# Designing a nanobody against an allene oxide cyclase barrel-like protein

The target was an allene oxide cyclase barrel-like domain-containing protein from Actinomycetes.

Target sequence: MAEDKVMKFVAKPINREVFKNGSSETNIGDRSLFTHALFRDGEEVGFDGGACTVVRIEDDGRYYILCNVSMMLPEGTIAFQTFVEEVFPPPPFYAAITGGTGEYRGISGEMHIDPASPDTHYYTLYLD

Starting nanobody, numbered sequentially like the target: EVQLVESGGGLVQAGGSLRLSCVASGITFGFDILAWYRQPPGNERDWVATIMGKIKKYADSVKGRFTVSRDNAKNTLYLQMNSLEPEDTATYYCWDNYIMIWGQGTLVTVSS

Predicted complex (target, then binder):
């Protein structure tokens, strides 16, 4: 039963495109669009797509991004959202599971994301 | 074709200094998040330093000894490495987080 409440994926970046509202500095509204290949138990099962937008910049140049992502899987989709400071390398962080479709209808909980390397990220979903 | 080419590696005695360069061709670095990683022999690639706009960050093991910088006119990322220790021996790679490409690396060997 506890295992039925946890789902794990490996996410591998496919592409990223960055849009800047200015020439040299980080600006409110700067955004990145991205996709990852998703693996479950070593087998590629789908992909996700998402966007992060800069929504707040501090006087010292630190800035915060709002991110929305949806995973496309054989059983349906799972959506999640997070609001974090952008740091590189990024530390592990949590996102809220905001919903799902298909067999994931009614899904809720939170998601741990470990961007362990530029090539490999680990997703762990803790479901209610 | 987009390429990142690292250079400046070599053999140096402990306590010495080296300056590594990473030159991009086929693209302009601009304001991409840029980082240095290193891979010690037989080990995984470890993060070393990041330059992100005006923000510079360093792994604890290199703070105070290494400095990351960039020269936009030369489309080049730099890593100034001072007070080198044998533990700094590794192949050093640059990473551009926008284009998601590694260079081929440059070998740094620090002898006792």
């Amino acid at each position: 039963m506890a295992e039925d409440k946890v789902m794990k994926f490996v996410a591998k970046p496919i592409n990223r495109e960055v849009f800047k509202n200015g020439s040299s500095e980080t600006n409110i509204g700067d955004r990145s669009l991205f996709t990852h290949a998703l693996f479950r138990d070593g087998e590629e099962v789908g992909f996700d797509g998402g966007a992060c937008t800069v929504v707040r910049i501090e006087d010292d140049g630190r800035y915060y991004i709002l991110c929305n992502v949806s995973m496309m899987l054989p059983e349906g989709t799972i959506a999640f959202q997070t609001f974090v400071e952008e740091v590189f390398p990024p530390p592990p962080f949590y996102a809220a599971i905001t919903g799902g479709t298909g067999e994931y209808r009614g899904i809720s909980g939170e998601m741990h994301i470990d961007p362990a390397s530029p090539d490999t990220h680990y997703y762990t979903l803790y479901l209610d | 074709e987009v390429q990142l080419v690292e250079s400046g590696g070599g053999l140096v005695q402990a306590g010495g200094s080296l300056r590594l360069s990473c030159v991009a061709s086929g693209i302009t670095f601009g304001f991409d998040i840029l980082a240095w990683y290193r891979q010690p022999p037989g080990n995984e690639r470890d993060w070393v330093a990041t330059i992100m706009g005006k923000i510079k960050k360093y792994a604890d093991s290199v703070k105070g000894r290494f400095t990351v910088s960039r020269d936009n006119a030369k489309n080049t990322l730099y890593l100034q490495m001072n007070s080198l220790e044998p533990e700094d021996t590794a192949t050093y790679y640059c990473w551009d987080n926008y284009i998601m490409i590694w260079g081929q690396g440059t070998l740094v060997t620090v002898s006792s």

All structures and effects described here were predicted by computation and judged at the binding interface, not measured.

## The binder loops around target Phe88

The first design combined F31L and I33D in CDR1, T50Q in CDR2 and N97Q in CDR3. It ranked far below the starting nanobody and gave no reliable binding geometry. Binder Phe31 had rested against target Ser23 and Ser24, while Ile33, Thr50 and Asn97 all touched target Phe88. Placing a charge beside that aromatic ring may have been costly, but no replacement could be blamed individually.

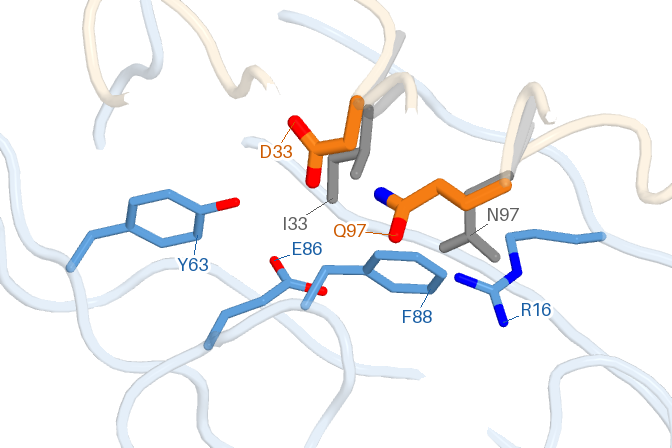
N97Q and I33D laid onto the earlier pose near target Arg16, Tyr63, Glu86 and Phe88, with old side chains gray, new ones orange and target residues blue. The close-ups each come from a single predicted structure, whose polar contacts are dashed; the discussion ignores those that don't recur across predictions.

The next design carried F31L, M52V in CDR2, and N97R and Y98F in CDR3. Predicted affinity decreased sharply, again without a dependable pose. Binder Met52 had only grazed target Tyr63 and residues 86 to 88, and Tyr98 had lain against target Val18. Arginine at position 97 might have been repelled by target Arg16, although the model could not establish this.

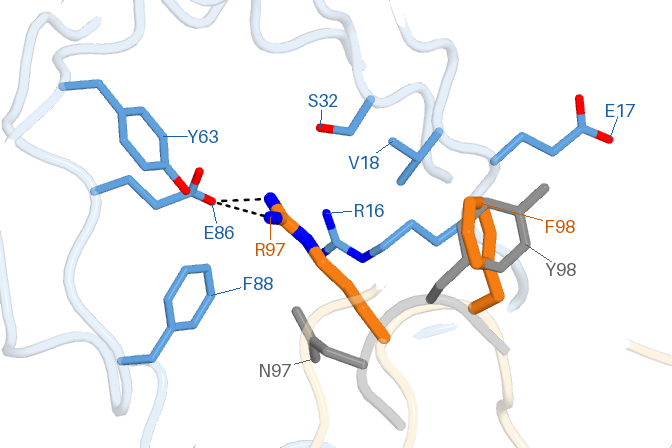
N97R and Y98F near target Arg16, Val18, Glu86 and Phe88.

Together, F31H, I55F in CDR2, N97D and Y98H were computed to be unfavorable. Binder His31 hydrogen-bonded to the backbone of target residues 22 to 24, and Phe55 settled against target Gly61, which isoleucine had hardly reached. Binder Asp97 exchanged contact with target Phe88 for a salt bridge and a backbone hydrogen bond to Arg16, while His98 hydrogen-bonded to target Glu17 and Val18. These added contacts did not explain the decline, although burying polar groups costs them their bonds to water.

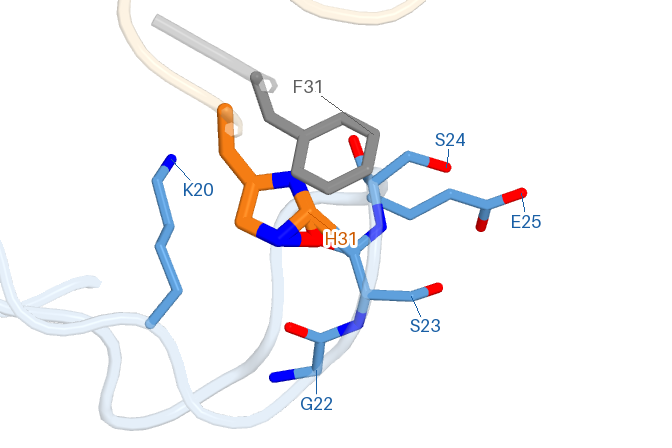
F31H beside target Lys20, Gly22, Ser23 and Ser24.

## CDR1 and its target neighbors

On its own, I33H was predicted to be strongly deleterious. Binder Ile33 had supplied a branched hydrocarbon surface to target Phe88, and with histidine the nanobody could not be placed reliably. The flatter, more polar imidazole was presumably a poor partner for the ring at this position.

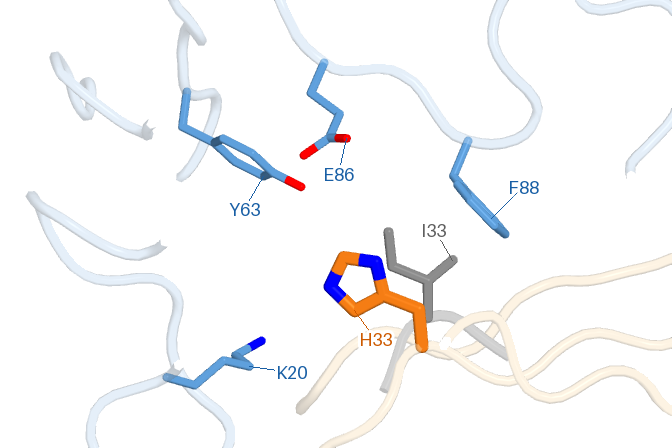
I33H near target Tyr63, Glu86 and Phe88.

With F31D, predicted affinity increased. Where phenylalanine had leaned on target Ser23 and Ser24, binder Asp31 kept the Ser24 contact and formed a salt bridge with target Lys20. Binder Ile33 also reached target Glu86. A small carboxylate appeared to suit this polar loop better than a large hydrophobic ring, and the design became the current lead.

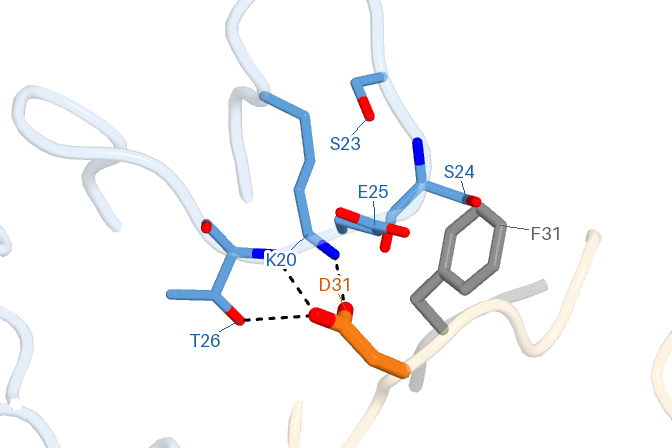
F31D beside target Lys20, Ser23, Ser24, Glu25 and Thr26.

## CDR2 and the surrounding contacts

A design with G30S in CDR1, T50R, N97V and M100V in CDR3 was predicted to bind far more weakly than the current lead. No trustworthy pose emerged. Binder Gly30 had made no persistent contact, but Thr50 had both touched target Phe88 and hydrogen-bonded to its backbone, Asn97 had adjoined the same residue, and Met100 had spanned target Pro13, Asn15 and Arg16. Arginine may have crowded Phe88, or valine may have been too short at position 100; the effects were inseparable.

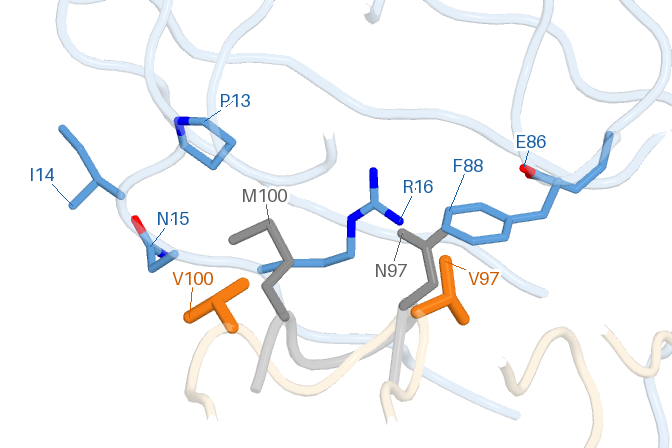
M100V and N97V laid onto the earlier pose near target Pro13, Asn15, Arg16 and Phe88.

The single replacement M52Q ranked much lower than the current lead. Binder Met52 had lain against target Glu86, and glutamine instead hydrogen-bonded to that residue's backbone. An amide is harder to remove from water than a thioether, but this modest change in contacts did not account for so large a decline.

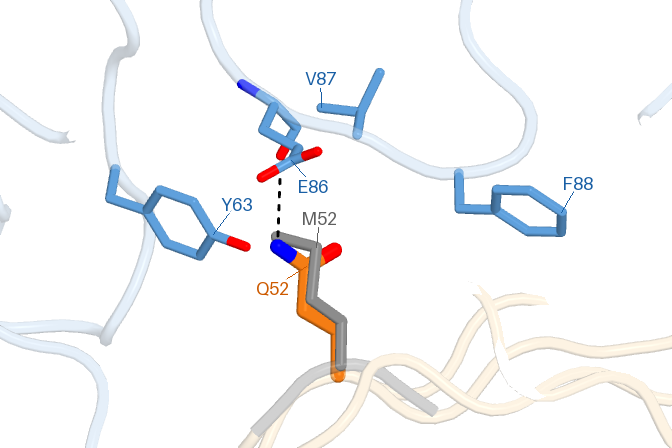
M52Q near target Tyr63, Glu86, Val87 and Phe88.

Shortening a CDR1 side chain with I33V was computed to be highly unfavorable. Valine still touched target Phe88 but no longer reached Glu86. Binder Ala35, Tyr37 and Thr50 all lost their close packing with Phe88, although Met52 gained some. Removing just one carbon thus seemed to disturb how the whole ring was seated.

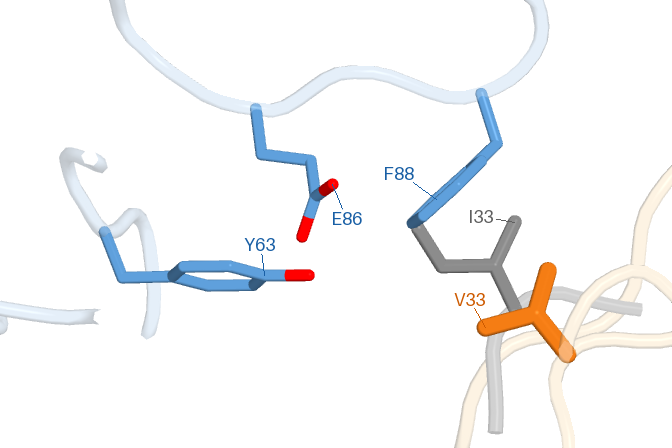
I33V beside target Tyr63, Glu86 and Phe88.

K57R, in CDR2, was predicted to be beneficial. Binder Lys57 had only skimmed target Val87, Phe88 and Pro89 in the current lead, whereas arginine lay firmly against Val87. The charge was unchanged and no salt bridge appeared, so the gain plausibly came from the longer reach and broader surface of arginine. This design became the current lead.

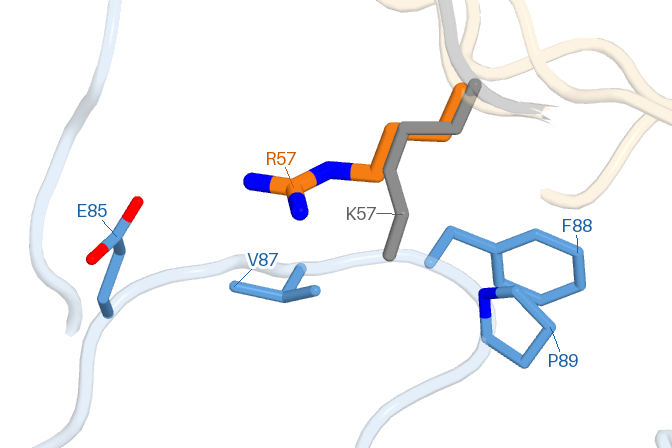
K57R beside target Glu85, Val87, Phe88 and Pro89.

## The surface from target Arg16 to Tyr63

N97D alone was predicted to be neutral. Like asparagine, binder Asp97 touched target Phe88, and it added a salt bridge and a backbone hydrogen bond to target Arg16. However, its charge lay close to target Glu86, and binder Arg57 lost contact with Val87. Gains and losses may have canceled, and the current lead stayed as it was.

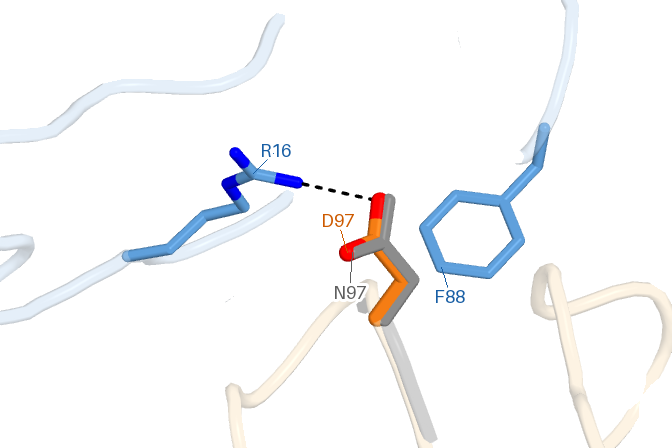
N97D with target Arg16 and Phe88.

Predicted affinity decreased with M52K. In the current lead, binder Met52 touched target Tyr63 and Glu86. Lysine kept the Tyr63 contact, met Phe88 and hydrogen-bonded to target Thr26, but formed no salt bridge with Glu86. Binder Asp31, Ile33 and Ala35 also lost contacts with target Ser24, Glu86 and Phe88, respectively, suggesting that accommodating lysine unsettled CDR1.

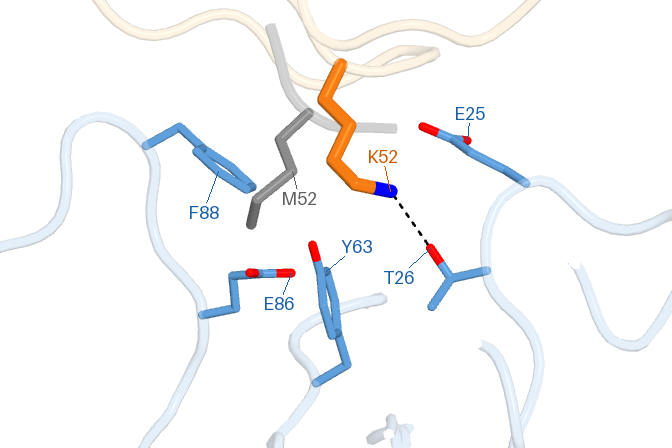
M52K among target Glu25, Thr26, Tyr63, Glu86 and Phe88.

The combination of D31N, R57G, N97A and Y98Q ranked far lower. Binder Asp31 had rested on target Ser24 and Glu25; asparagine hydrogen-bonded to Lys20 and the Ser24 backbone. Binder Ala97 still touched target Phe88 and made a backbone hydrogen bond to Arg16, while Gln98 still touched Val18 and also bonded to Arg16. Glycine at position 57 gave up the contact with target Val87. Losing two charges and two large side chains may have outweighed the new bonds.

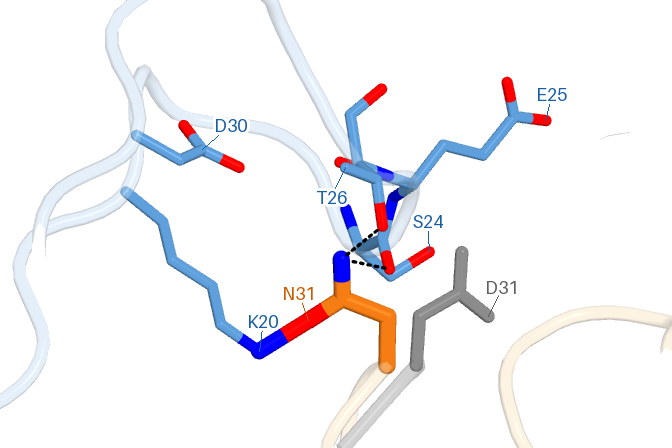
D31N beside target Lys20, Ser24, Glu25, Thr26 and Asp30.

A design joining G30S, M52Q, N97D and M100L was predicted to bind more tightly. Binder Ser30, like glycine, only brushed target Ser24. Binder Gln52 stayed against target Tyr63 and hydrogen-bonded to both that residue and the Glu86 backbone. Binder Asp97 again paired with target Arg16 while close to Glu86, and Leu100 retained methionine's contacts with Asn15 and Arg16 but not Pro13. Binder Asp31 now lay near the like charge of target Asp30.

All four replacements passed into the current lead, and none could be credited alone. M52Q had been strongly unfavorable by itself, without the bond to Tyr63, and N97D had been neutral. Their value therefore seemed to depend on the other residues present.

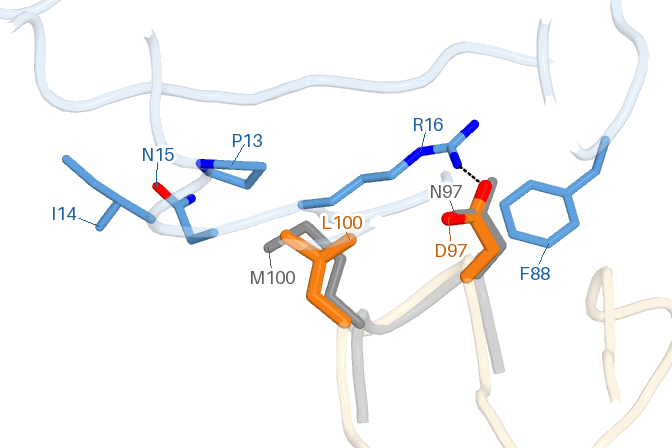
M100L and N97D near target Pro13, Asn15, Arg16 and Phe88.

## CDR3 at target Val18

Y98K was computed to be very unfavorable. Lysine preserved binder Tyr98's contact with target Val18 but brought a positive charge close to target Lys20. Elsewhere, binder framework residue Arg45 paired with target Asp119, Leu100 reached Pro13, and Asp97 was no longer close to Glu86. Repulsion and the loss of the aromatic ring probably outweighed these gains.

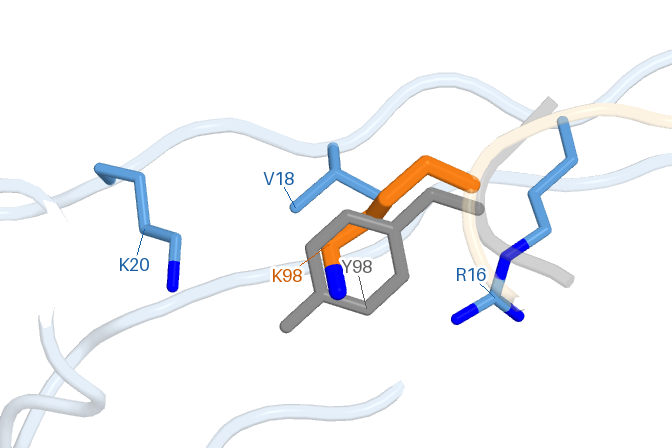
Y98K near target Arg16, Val18 and Lys20.

The uncharged replacement Y98N also ranked lower, though less severely. Asparagine still touched target Val18, but binder Asp31 lost its contact with target Glu25 and its hydrogen bond to Thr26, and was no longer close to Asp30. Charge repulsion was therefore unlikely to be the whole story at position 98. Tyrosine's broad ring may have covered Val18 better and helped to position CDR1.

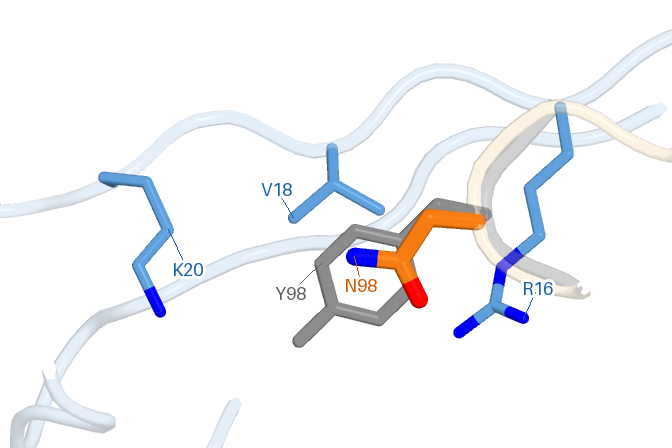
Y98N near target Arg16, Val18 and Lys20.

## The pocket for target Phe88

With D31T, I33F, T50N and I99R in CDR3, predicted affinity fell steeply. The pose shifted, and binder Thr31 retained none of aspartate's contacts, including the salt bridge to target Lys20. Binder Phe33 touched target Phe88 but not Glu86, and Asn50 lost threonine's hydrogen bond and scarcely met Phe88. Binder Arg99 found no stable partner where isoleucine had grazed target Arg16.

Binder Ala35 and Tyr37 also lost Phe88, and Gln52 lost its bond to target Tyr63. New contacts with target Pro13, Glu25 and Asp119 did not appear to compensate.

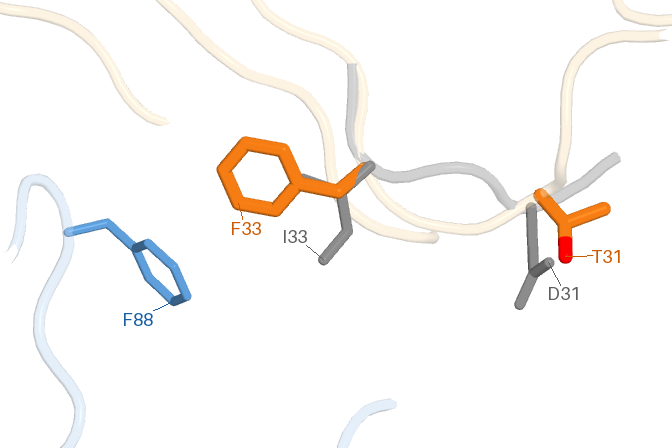
D31T and I33F with target Phe88, the old binder laid onto the new pose.

A35S, in CDR1, was predicted to be markedly deleterious. The methyl group of binder Ala35 had touched target Phe88, whereas serine made no lasting contact. Binder Asp31 lost its contacts with target Ser24, Glu25 and Thr26, although the backbone of binder Gly53 gained a hydrogen bond to Glu25. A hydroxyl group was probably ill suited to this nonpolar pocket.

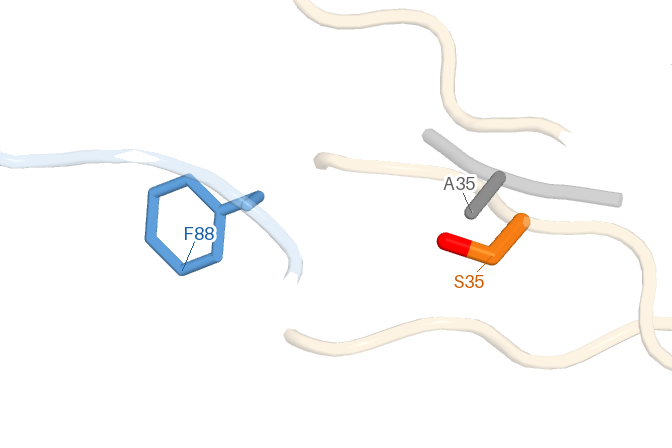
A35S beside target Phe88.

## What the target wants from a binder

The best design carried G30S, F31D, M52Q, K57R, N97D and M100L. It ranked far above the starting nanobody, and its interface was predicted with confidence.

Best sequence: EVQLVESGGGLVQAGGSLRLSCVASGITFSDDILAWYRQPPGNERDWVATIQGKIKRYADSVKGRFTVSRDNAKNTLYLQMNSLEPEDTATYYCWDDYILIWGQGTLVTVSS

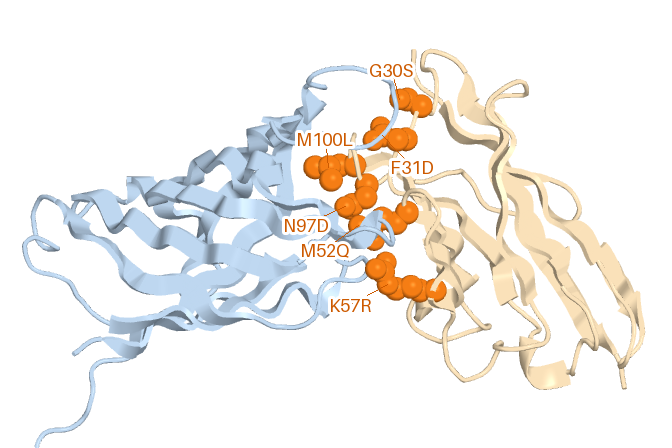
The whole final complex, with the target pale blue, the binder pale orange and side chains that differ from the start as orange spheres.

The predictions favored, above all, a closely fitted pocket for target Phe88, formed by binder Ile33, Ala35, Tyr37, Thr50, Trp95 and Asp97. Position 33 called for isoleucine over valine or histidine, and position 35 for alanine over serine. Thr50 bonded to the Phe88 backbone, though it was replaced only in combinations. Nearby, binder Trp47 met target Pro89, while Tyr37, Trp95 and Trp102 covered Pro118; these aromatic residues were never varied.

Around the pocket, the models favored aspartate at binder position 31 near target Lys20, arginine at 57 against target Val87, and tyrosine at 98 over target Val18. Gln52 by target Tyr63, Asp97 by Arg16 and Leu100 along Asn15 and Arg16 were favored only as a set with Ser30.

The predictions argued against reshaping the Phe88 pocket at binder position 33, adding polarity at 35, placing lysine at 52 or 98, and trading Tyr98 for a small polar residue. Extra hydrogen bonds and salt bridges did not by themselves ensure higher predicted affinity.